Shaping a minibinder for DELTA-thalatoxin-Avl1a-like

The surface this binder covers is an exposed strand and the loops around it on DELTA-thalatoxin-Avl1a-like, a protein from Acipenser. The binder is a miniprotein of 79 residues. Nothing here comes from a binding experiment: every structure and every outcome is a prediction.

The target, possibly one domain of the full protein: MNVTIEKLVEETNASRCVGIEITNKSTKIILEHPQTYCFSGSRKNLPLPSIHPGERVVSIFVKTQGAPRGSVGILSYKFNNKRFFLYFSNPFDYVLYTNEFALHIADESVQTDEDLYKVLAFGSLDPLYKKKSVQSDDSSLKLKGEGVQIVATMSASSKPVIKLQFSEDIS

The starting binder: EEVLYLDEDVELDASEYTGVYFYKKDEDGDITNSIYYYVSEISSSDLFDIIKKNGFDYAYLENKDGTKTFKAILNRLKQ

Modelled complex:
Amino acid sequence: MNVTIEKLVEETNASRCVGIEITNKSTKIILEHPQTYCFSGSRKNLPLPSIHPGERVVSIFVKTQGAPRGSVGILSYKFNNKRFFLYFSNPFDYVLYTNEFALHIADESVQTDEDLYKVLAFGSLDPLYKKKSVQSDDSSLKLKGEGVQIVATMSASSKPVIKLQFSEDIS
Amino acid sequence: EEVLYLDEDVELDASEYTGVYFYKKDEDGDITNSIYYYVSEISSSDLFDIIKKNGFDYAYLENKDGTKTFKAILNRLKQ
Repeated sequence: MNVTIEKLVEETNASRCVGIEITNKSTKIILEHPQTYCFSGSRKNLPLPSIHPGERVVSIFVKTQGAPRGSVGILSYKFNNKRFFLYFSNPFDYVLYTNEFALHIADESVQTDEDLYKVLAFGSLDPLYKKKSVQSDDSSLKLKGEGVQIVATMSASSKPVIKLQFSEDIS
Repeated sequence: EEVLYLDEDVELDASEYTGVYFYKKDEDGDITNSIYYYVSEISSSDLFDIIKKNGFDYAYLENKDGTKTFKAILNRLKQ
């Protein structure tokens, strides 16, 4: 990768954006069938259909232009017969809200849509769900399940970077 | 640019296409929703249901040789 997600976020002309870096650290699992749902804001480019073992991809999400709405959404990938989800929120109103993110693993048939957004943002999923409000640049989540481990961090700024690492669970 | 008509006849040829992105765009041309499928893994009735449920406006088809074909989805249900 000859460009960093930090540089891409810095170069993005929006008051709110989210840069997402996904690294497939597994040795044999392909991440495929990407899905995107934006509650607010949008994604700059369609993702490549797959992330092979050892590959790293980047994505930029921006706020809804011209409106008091931030960058809030879900991206997901299928692995084997399951799907993992990354929910993120870079809200417009930092007086009432803060950055937050969540990790979830579910059956491959679960759709990345408005119904799922409501659950990830305001509800609880049992099992294989973890969510955190971002208090500092080192805020992190770790989710283990279905033979894999997902570790993600999110920074606290108005243009945060999320770094997600996907691997087999060797423990 | 070709057009996919949103009705019960939505069909993609797995011998011609490997995969498809369905997506929506905002006023600036950026992606608000997207779903990728391998064409061989999804039926015509499922395609219709997915396009209608999500309100997708566009399809981005992946040809067997790796090149891309763009299509716009025309929603006939507004008639």

At the start, the binder's third strand runs along the target, with backbone hydrogen bonds to target P34, T36, C38 and R43. Binder side chains also reach the target loop from K44 to P49, and the binder's first helix lies near target Q111 and D113. Each step mutates the best design so far and is compared with it.

Binder N33, in the third strand, grazes target T36 and Y37, while N54, in the helix, grazes target Q111. Which way does the predicted affinity move with N33Q and N54Q? Upward, and both mutations are carried forward. Q33 rests against target Y37, and Q54 has no lasting contact. Binder Y21 also trades target L46 and P47 for H33. The extra reach of glutamine at 33 is a plausible reason for the gain, though the two mutations are not tested apart.

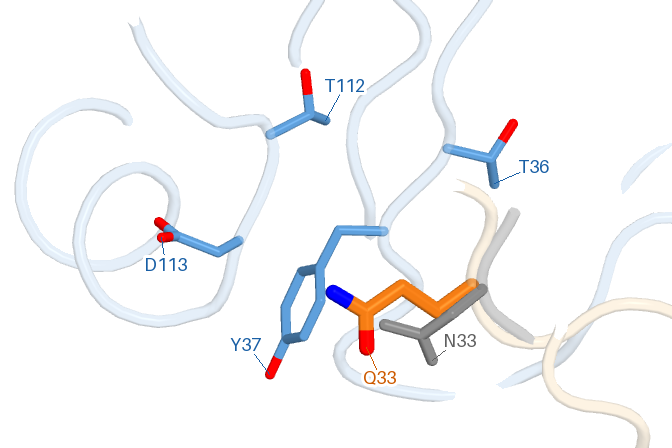
N33Q near target T36, Y37, T112 and D113, with the old side chain in gray, the new one in orange and target residues in blue. Each close-up shows one of several predicted models, with close polar atoms joined by dashes; the text counts only contacts that most of the models share.

In the third strand, binder D30 forms a salt bridge with target K44. I31 lies against target R43 and L46 and makes a backbone hydrogen bond to R43. What is the impact of D30T and I31L on predicted binding strength? It falls sharply, and the pair is dropped. The binder can no longer be placed reliably on the target. Threonine removes the charge facing K44, and leucine branches farther from the backbone than isoleucine, so either could be responsible.

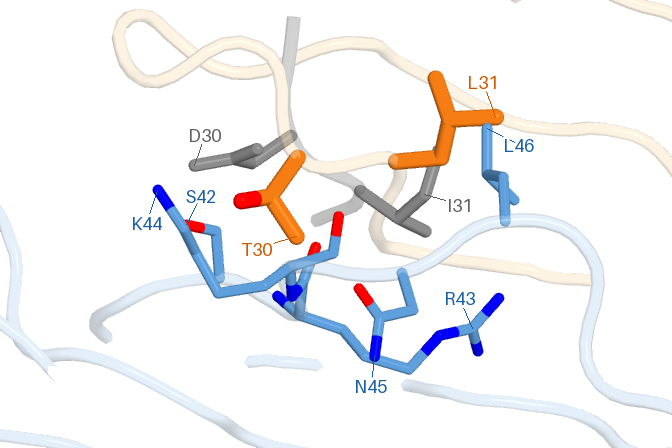
D30T and I31L, laid onto the earlier design's pose, beside target R43, K44, N45 and L46.

Binder I35, also in the third strand, only brushes target Q35 and Q111. Would I35T be expected to raise or lower binding? Raise it, most likely, so it is kept. T35 sits against target Q35 and hydrogen bonds to it. The binder shifts as well: Y21 leaves target H33 and P34 to regain L46 and the backbone of P47, and I31 reaches N45. A smaller, polar side chain probably suits these glutamine neighbours better than a hydrophobic one.

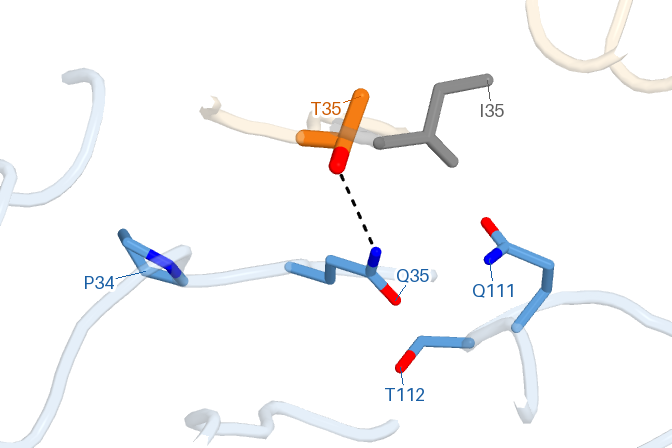
I35T with target P34, Q35, Q111 and T112.

Binder V3, in the first strand, has no regular contact with the target. Does V3I improve the fit between the two proteins? No, predicted binding worsens, and valine stays. I3 is equally out of contact, so the interface offers no explanation.

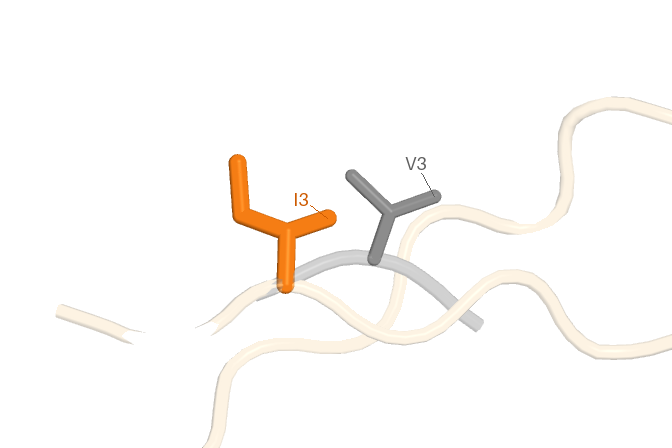
V3I, with the old binder laid onto the new pose and no target residue close enough to show.

Binder T35 hydrogen bonds to target Q35, while K52, in the helix, has no stable partner on the target. Is the version with T35S and K52R a better binder than the best design so far? Yes, it is predicted to be, and both mutations are kept. S35 still touches Q35, although without the hydrogen bond, and R52 makes no steady contact. Binder Q54 now meets target D113. The bond to Q35 thus appears dispensable, and small size may matter more at 35, but R52 could also contribute.

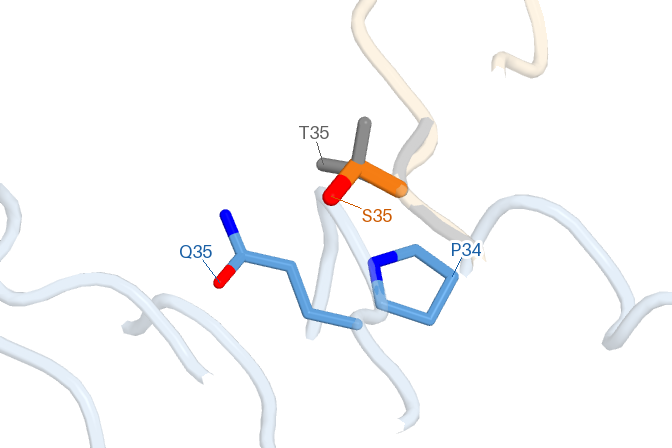
T35S beside target P34 and Q35.

Binder E2 lies in a loop at the start of the chain, clear of the target. In which direction does E2K move the computed affinity? Downward, so it is discarded. K2 is also clear of the target, and the only new contact is between binder E41 and target H33. Reversing a charge can act at a distance, but the contacts do not account for the loss.

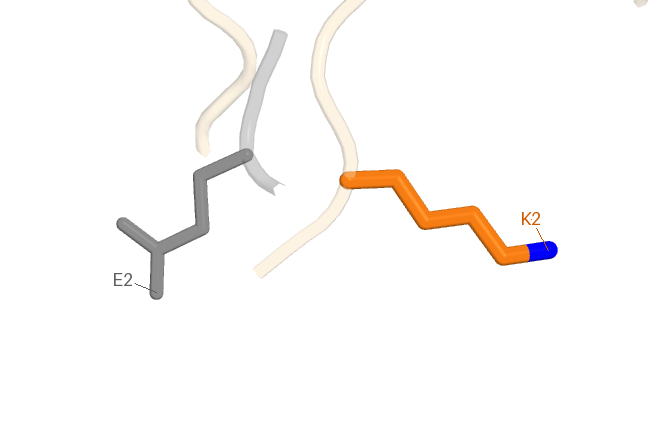
E2K, with no target residue near enough to be drawn.

Neither binder A14, in a loop, nor A72, in the fifth strand, touches the target consistently. How do A14K and A72L affect predicted binding strength? It decreases greatly, and both alanines stay. The new side chains do not engage the target, yet binder Y21 loses its close fit against target P47, and I31 loses its side-chain contacts with R43 and N45. Larger residues may disturb the binder's own fold, and with it the binding face.

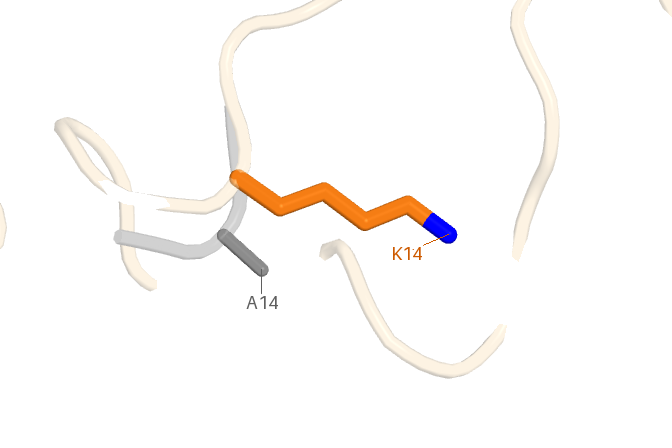
A14K, with the old binder laid onto the new pose and no target residue within drawing range.

Binder Y23, in the second strand, leans on target L46. Q33 rests against target Y37 and by now also hydrogen bonds to the backbone of T112. Should Y23L and Q33N be expected to raise or lower binding? Lower it, most likely, so neither is kept. L23 still meets L46, but N33 only skims T36 and Y37 and loses the bond to T112. Binder I31, S35 and I50 also lose contacts with target N45, Q35 and Q111, respectively. The shorter reach of asparagine is the likelier cause, in keeping with the first step.

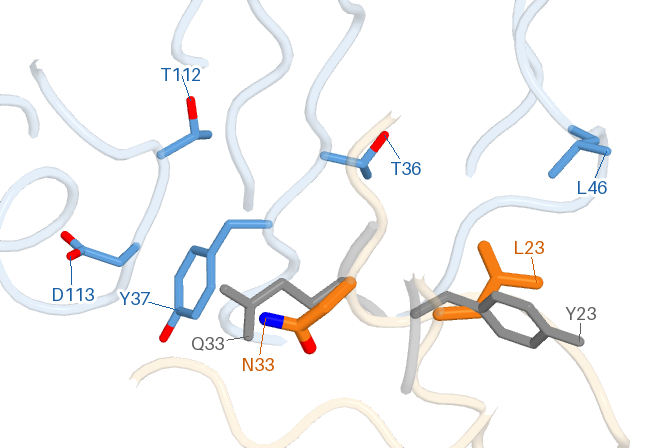
Y23L and Q33N with target T36, Y37, L46, T112 and D113.

Binder Y21, in the second strand, covers target L46 and P47 and hydrogen bonds to the backbone of P47. E41, in a loop, sits near the like charge of target E32. Do Y21F and E41L improve complementarity at the interface? No, predicted binding is far worse, and the pair is set aside. No dependable binding arrangement emerges. Phenylalanine lacks the hydroxyl that can bond to P47, which may outweigh any relief of charge repulsion, though leucine at 41 could itself be harmful.

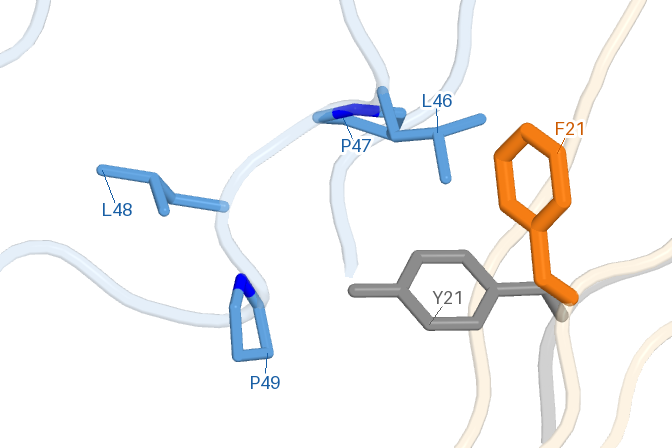
Y21F beside target L46, P47, L48 and P49.

Binder I31 nestles among target R43, N45 and L46, with its backbone bonded to R43. Does I31K make a better binder than the best design so far? No, it is predicted to make a much poorer one, and isoleucine stays. The binder's position on the target becomes uncertain, this time from a single mutation. Lysine brings a positive charge toward R43 and K44 and gives up a compact hydrophobic shape that favors strands. That shape may also be what leucine failed to supply earlier.

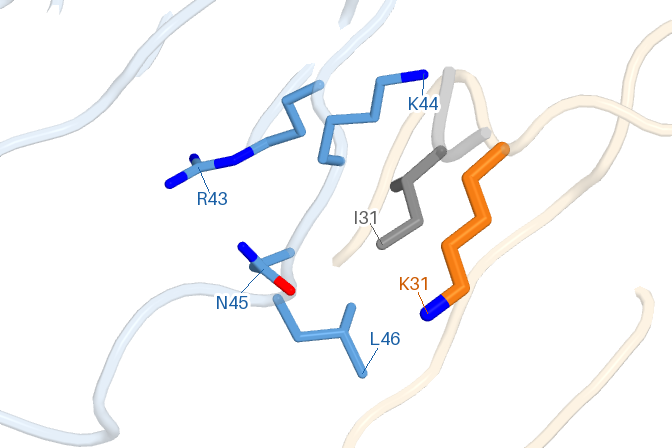
I31K, laid onto the earlier design's pose, among target R43, K44, N45 and L46.

Binder I50, in the helix, touches target Q111, whereas T69, in the fifth strand, has no lasting contact. Where does the modelled affinity go with I50V and T69I? Steeply downward, so both are dropped. Neither new residue holds a contact with the target, and binder Y37 loses target H33. Valine may be too short to reach Q111, but either mutation could also alter the binder's own packing.

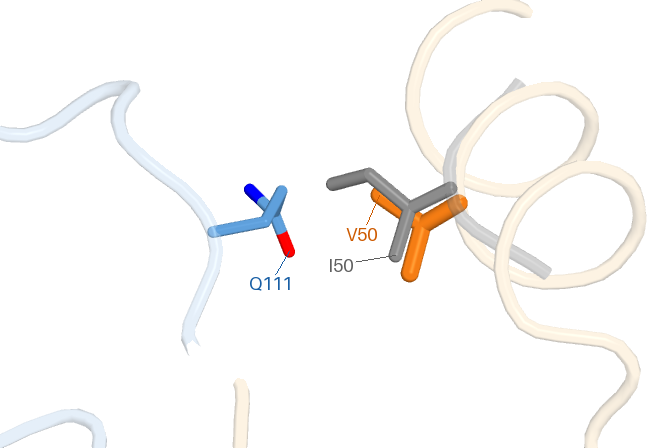
I50V near target Q111.

Binder Y23 lies against target L46. What does Y23V do to predicted binding strength? It leaves it about the same, and the best design so far retains tyrosine. V23 only grazes L46, and binder I50 loses target Q111, with no clear cost. The ring at 23 therefore seems optional, which strengthens the suspicion that Q33N caused the loss when paired with Y23L. It also suggests that losing Q111 is not enough to explain the preceding step.

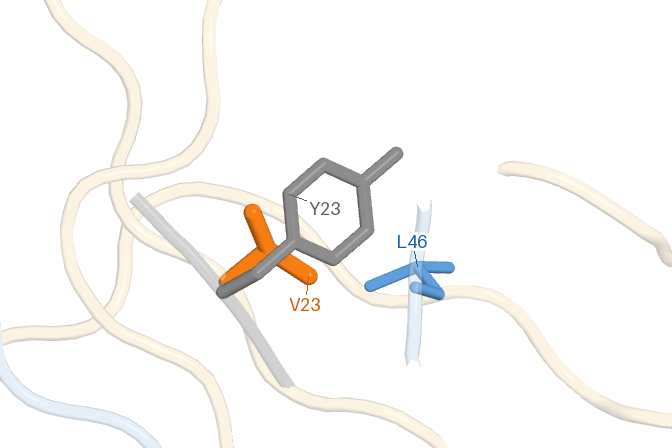
Y23V beside target L46.

Binder E41 is close to the negative charge of target E32, and Q54 now rests on target D113 and hydrogen bonds to it. Would E41S and Q54H be expected to raise binding or lower it? Lower it a great deal, so they are not kept. The prediction no longer settles on a trustworthy complex. Histidine may be unable to reproduce glutamine's bond to D113. However, both pairs that replace E41 have fared badly, so that glutamate may be useful despite its like-charged neighbour.

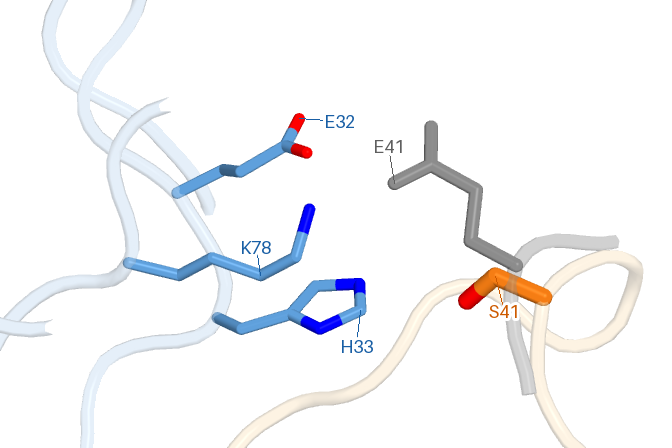
E41S, laid onto the earlier design's pose, near target E32, H33 and K78.

Binder D30 pairs with the positive charge of target K44, and I31 fits against R43, N45 and L46. Do D30Q and I31W give a better match to the target? No, computed binding worsens severely, and the pair is discarded. The binder has no convincing placement. Glutamine cannot form the salt bridge, and tryptophan is probably too bulky for the space isoleucine fills. Since D30 changes only together with I31, its own contribution remains unknown.

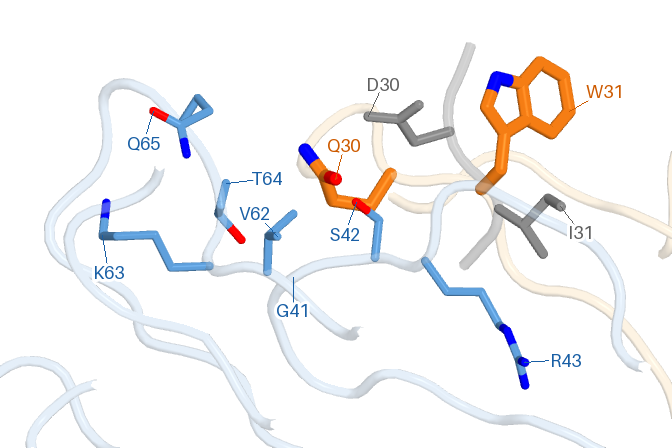
D30Q and I31W, laid onto the earlier design's pose, near target G41, S42, R43 and Q65.

Binder Y21 covers target L46 and P47 and bonds to the P47 backbone. Y38, in the third strand, lies against target E32 and P49, hydrogen bonds to S50, and bonds through its backbone to H33. Is the version with Y21L and Y38W a better binder? No, it is predicted to be far poorer, and both tyrosines stay. Where it would sit is unclear. Leucine, like phenylalanine, has no hydroxyl for P47, while tryptophan may crowd its site and miss S50. The effects cannot be separated.

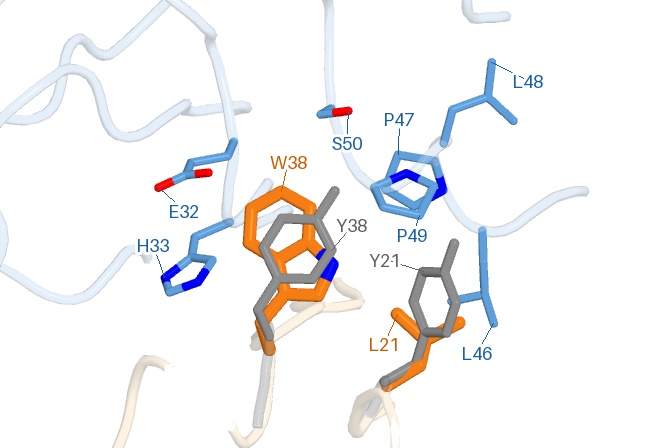
Y21L and Y38W, laid onto the earlier design's pose, with target E32, H33, L46, P47, P49 and S50.

Binder Y36, in the third strand, lies against target P34 and P49 and shares a backbone hydrogen bond with P34. Nearby Y38 contacts target E32, H33, P49 and S50. Which way do Y36I and Y38F move the predicted affinity? Far downward, and they are dropped. The complex cannot be modelled with confidence. Aromatic rings stack well on proline, which isoleucine cannot imitate, and phenylalanine lacks a hydroxyl to offer S50. Either loss could explain the result.

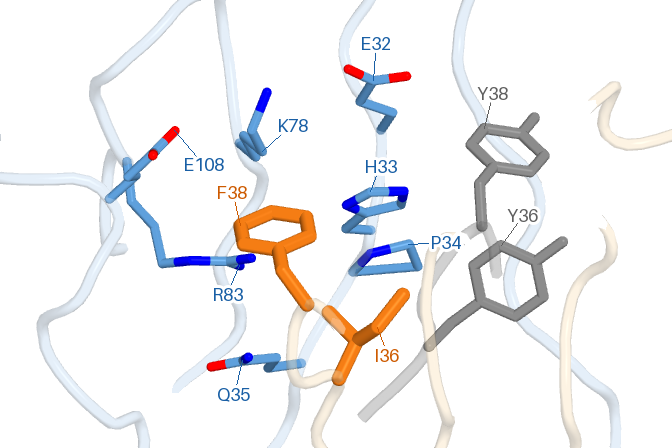
Y36I and Y38F near target E32, H33, P34 and Q35.

The best design overall is the one reached at the fifth step. It differs from the start by N33Q, I35S, K52R and N54Q, is predicted to bind far better, and has a confidently modelled interface.

Its sequence: EEVLYLDEDVELDASEYTGVYFYKKDEDGDITQSSYYYVSEISSSDLFDIIRKQGFDYAYLENKDGTKTFKAILNRLKQ

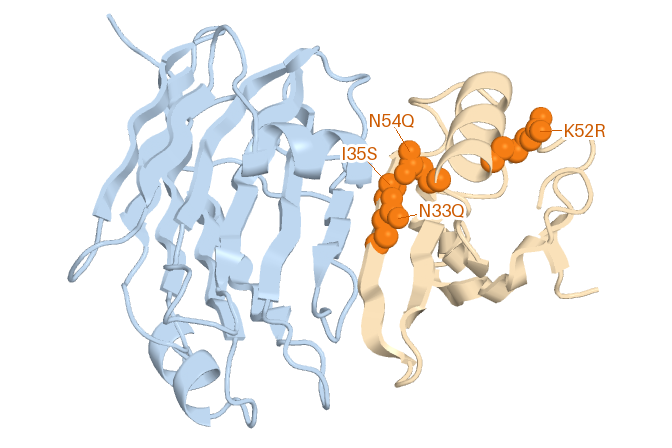
The whole final complex, with the target in pale blue, the binder in pale orange and the side chains that differ from the start as orange spheres.

For this target, the predictions favor a binder strand that pairs with the exposed backbone, here through binder positions 31, 32, 34 and 36. Along it they favor isoleucine at 31 against target R43, N45 and L46, and a small polar residue at 35 facing Q35. Both positions have support from single mutations. Paired mutations point, less firmly, to aspartate at 30 for K44, glutamine at 33 for Y37 and T112, and glutamine at 54 for D113. They also favor keeping the tyrosines at 21, 36 and 38, whose rings meet the target's prolines and whose hydroxyls, at 21 and 38, can add hydrogen bonds. Position 23 is more forgiving.

The predictions argue against positive charge at 31, and probably against bulk there or a hydrophobic residue at 35. They give no support to replacing E41 merely because it sits near target E32. They also favor caution away from the interface, where mutations that never touch the target can still lower predicted binding.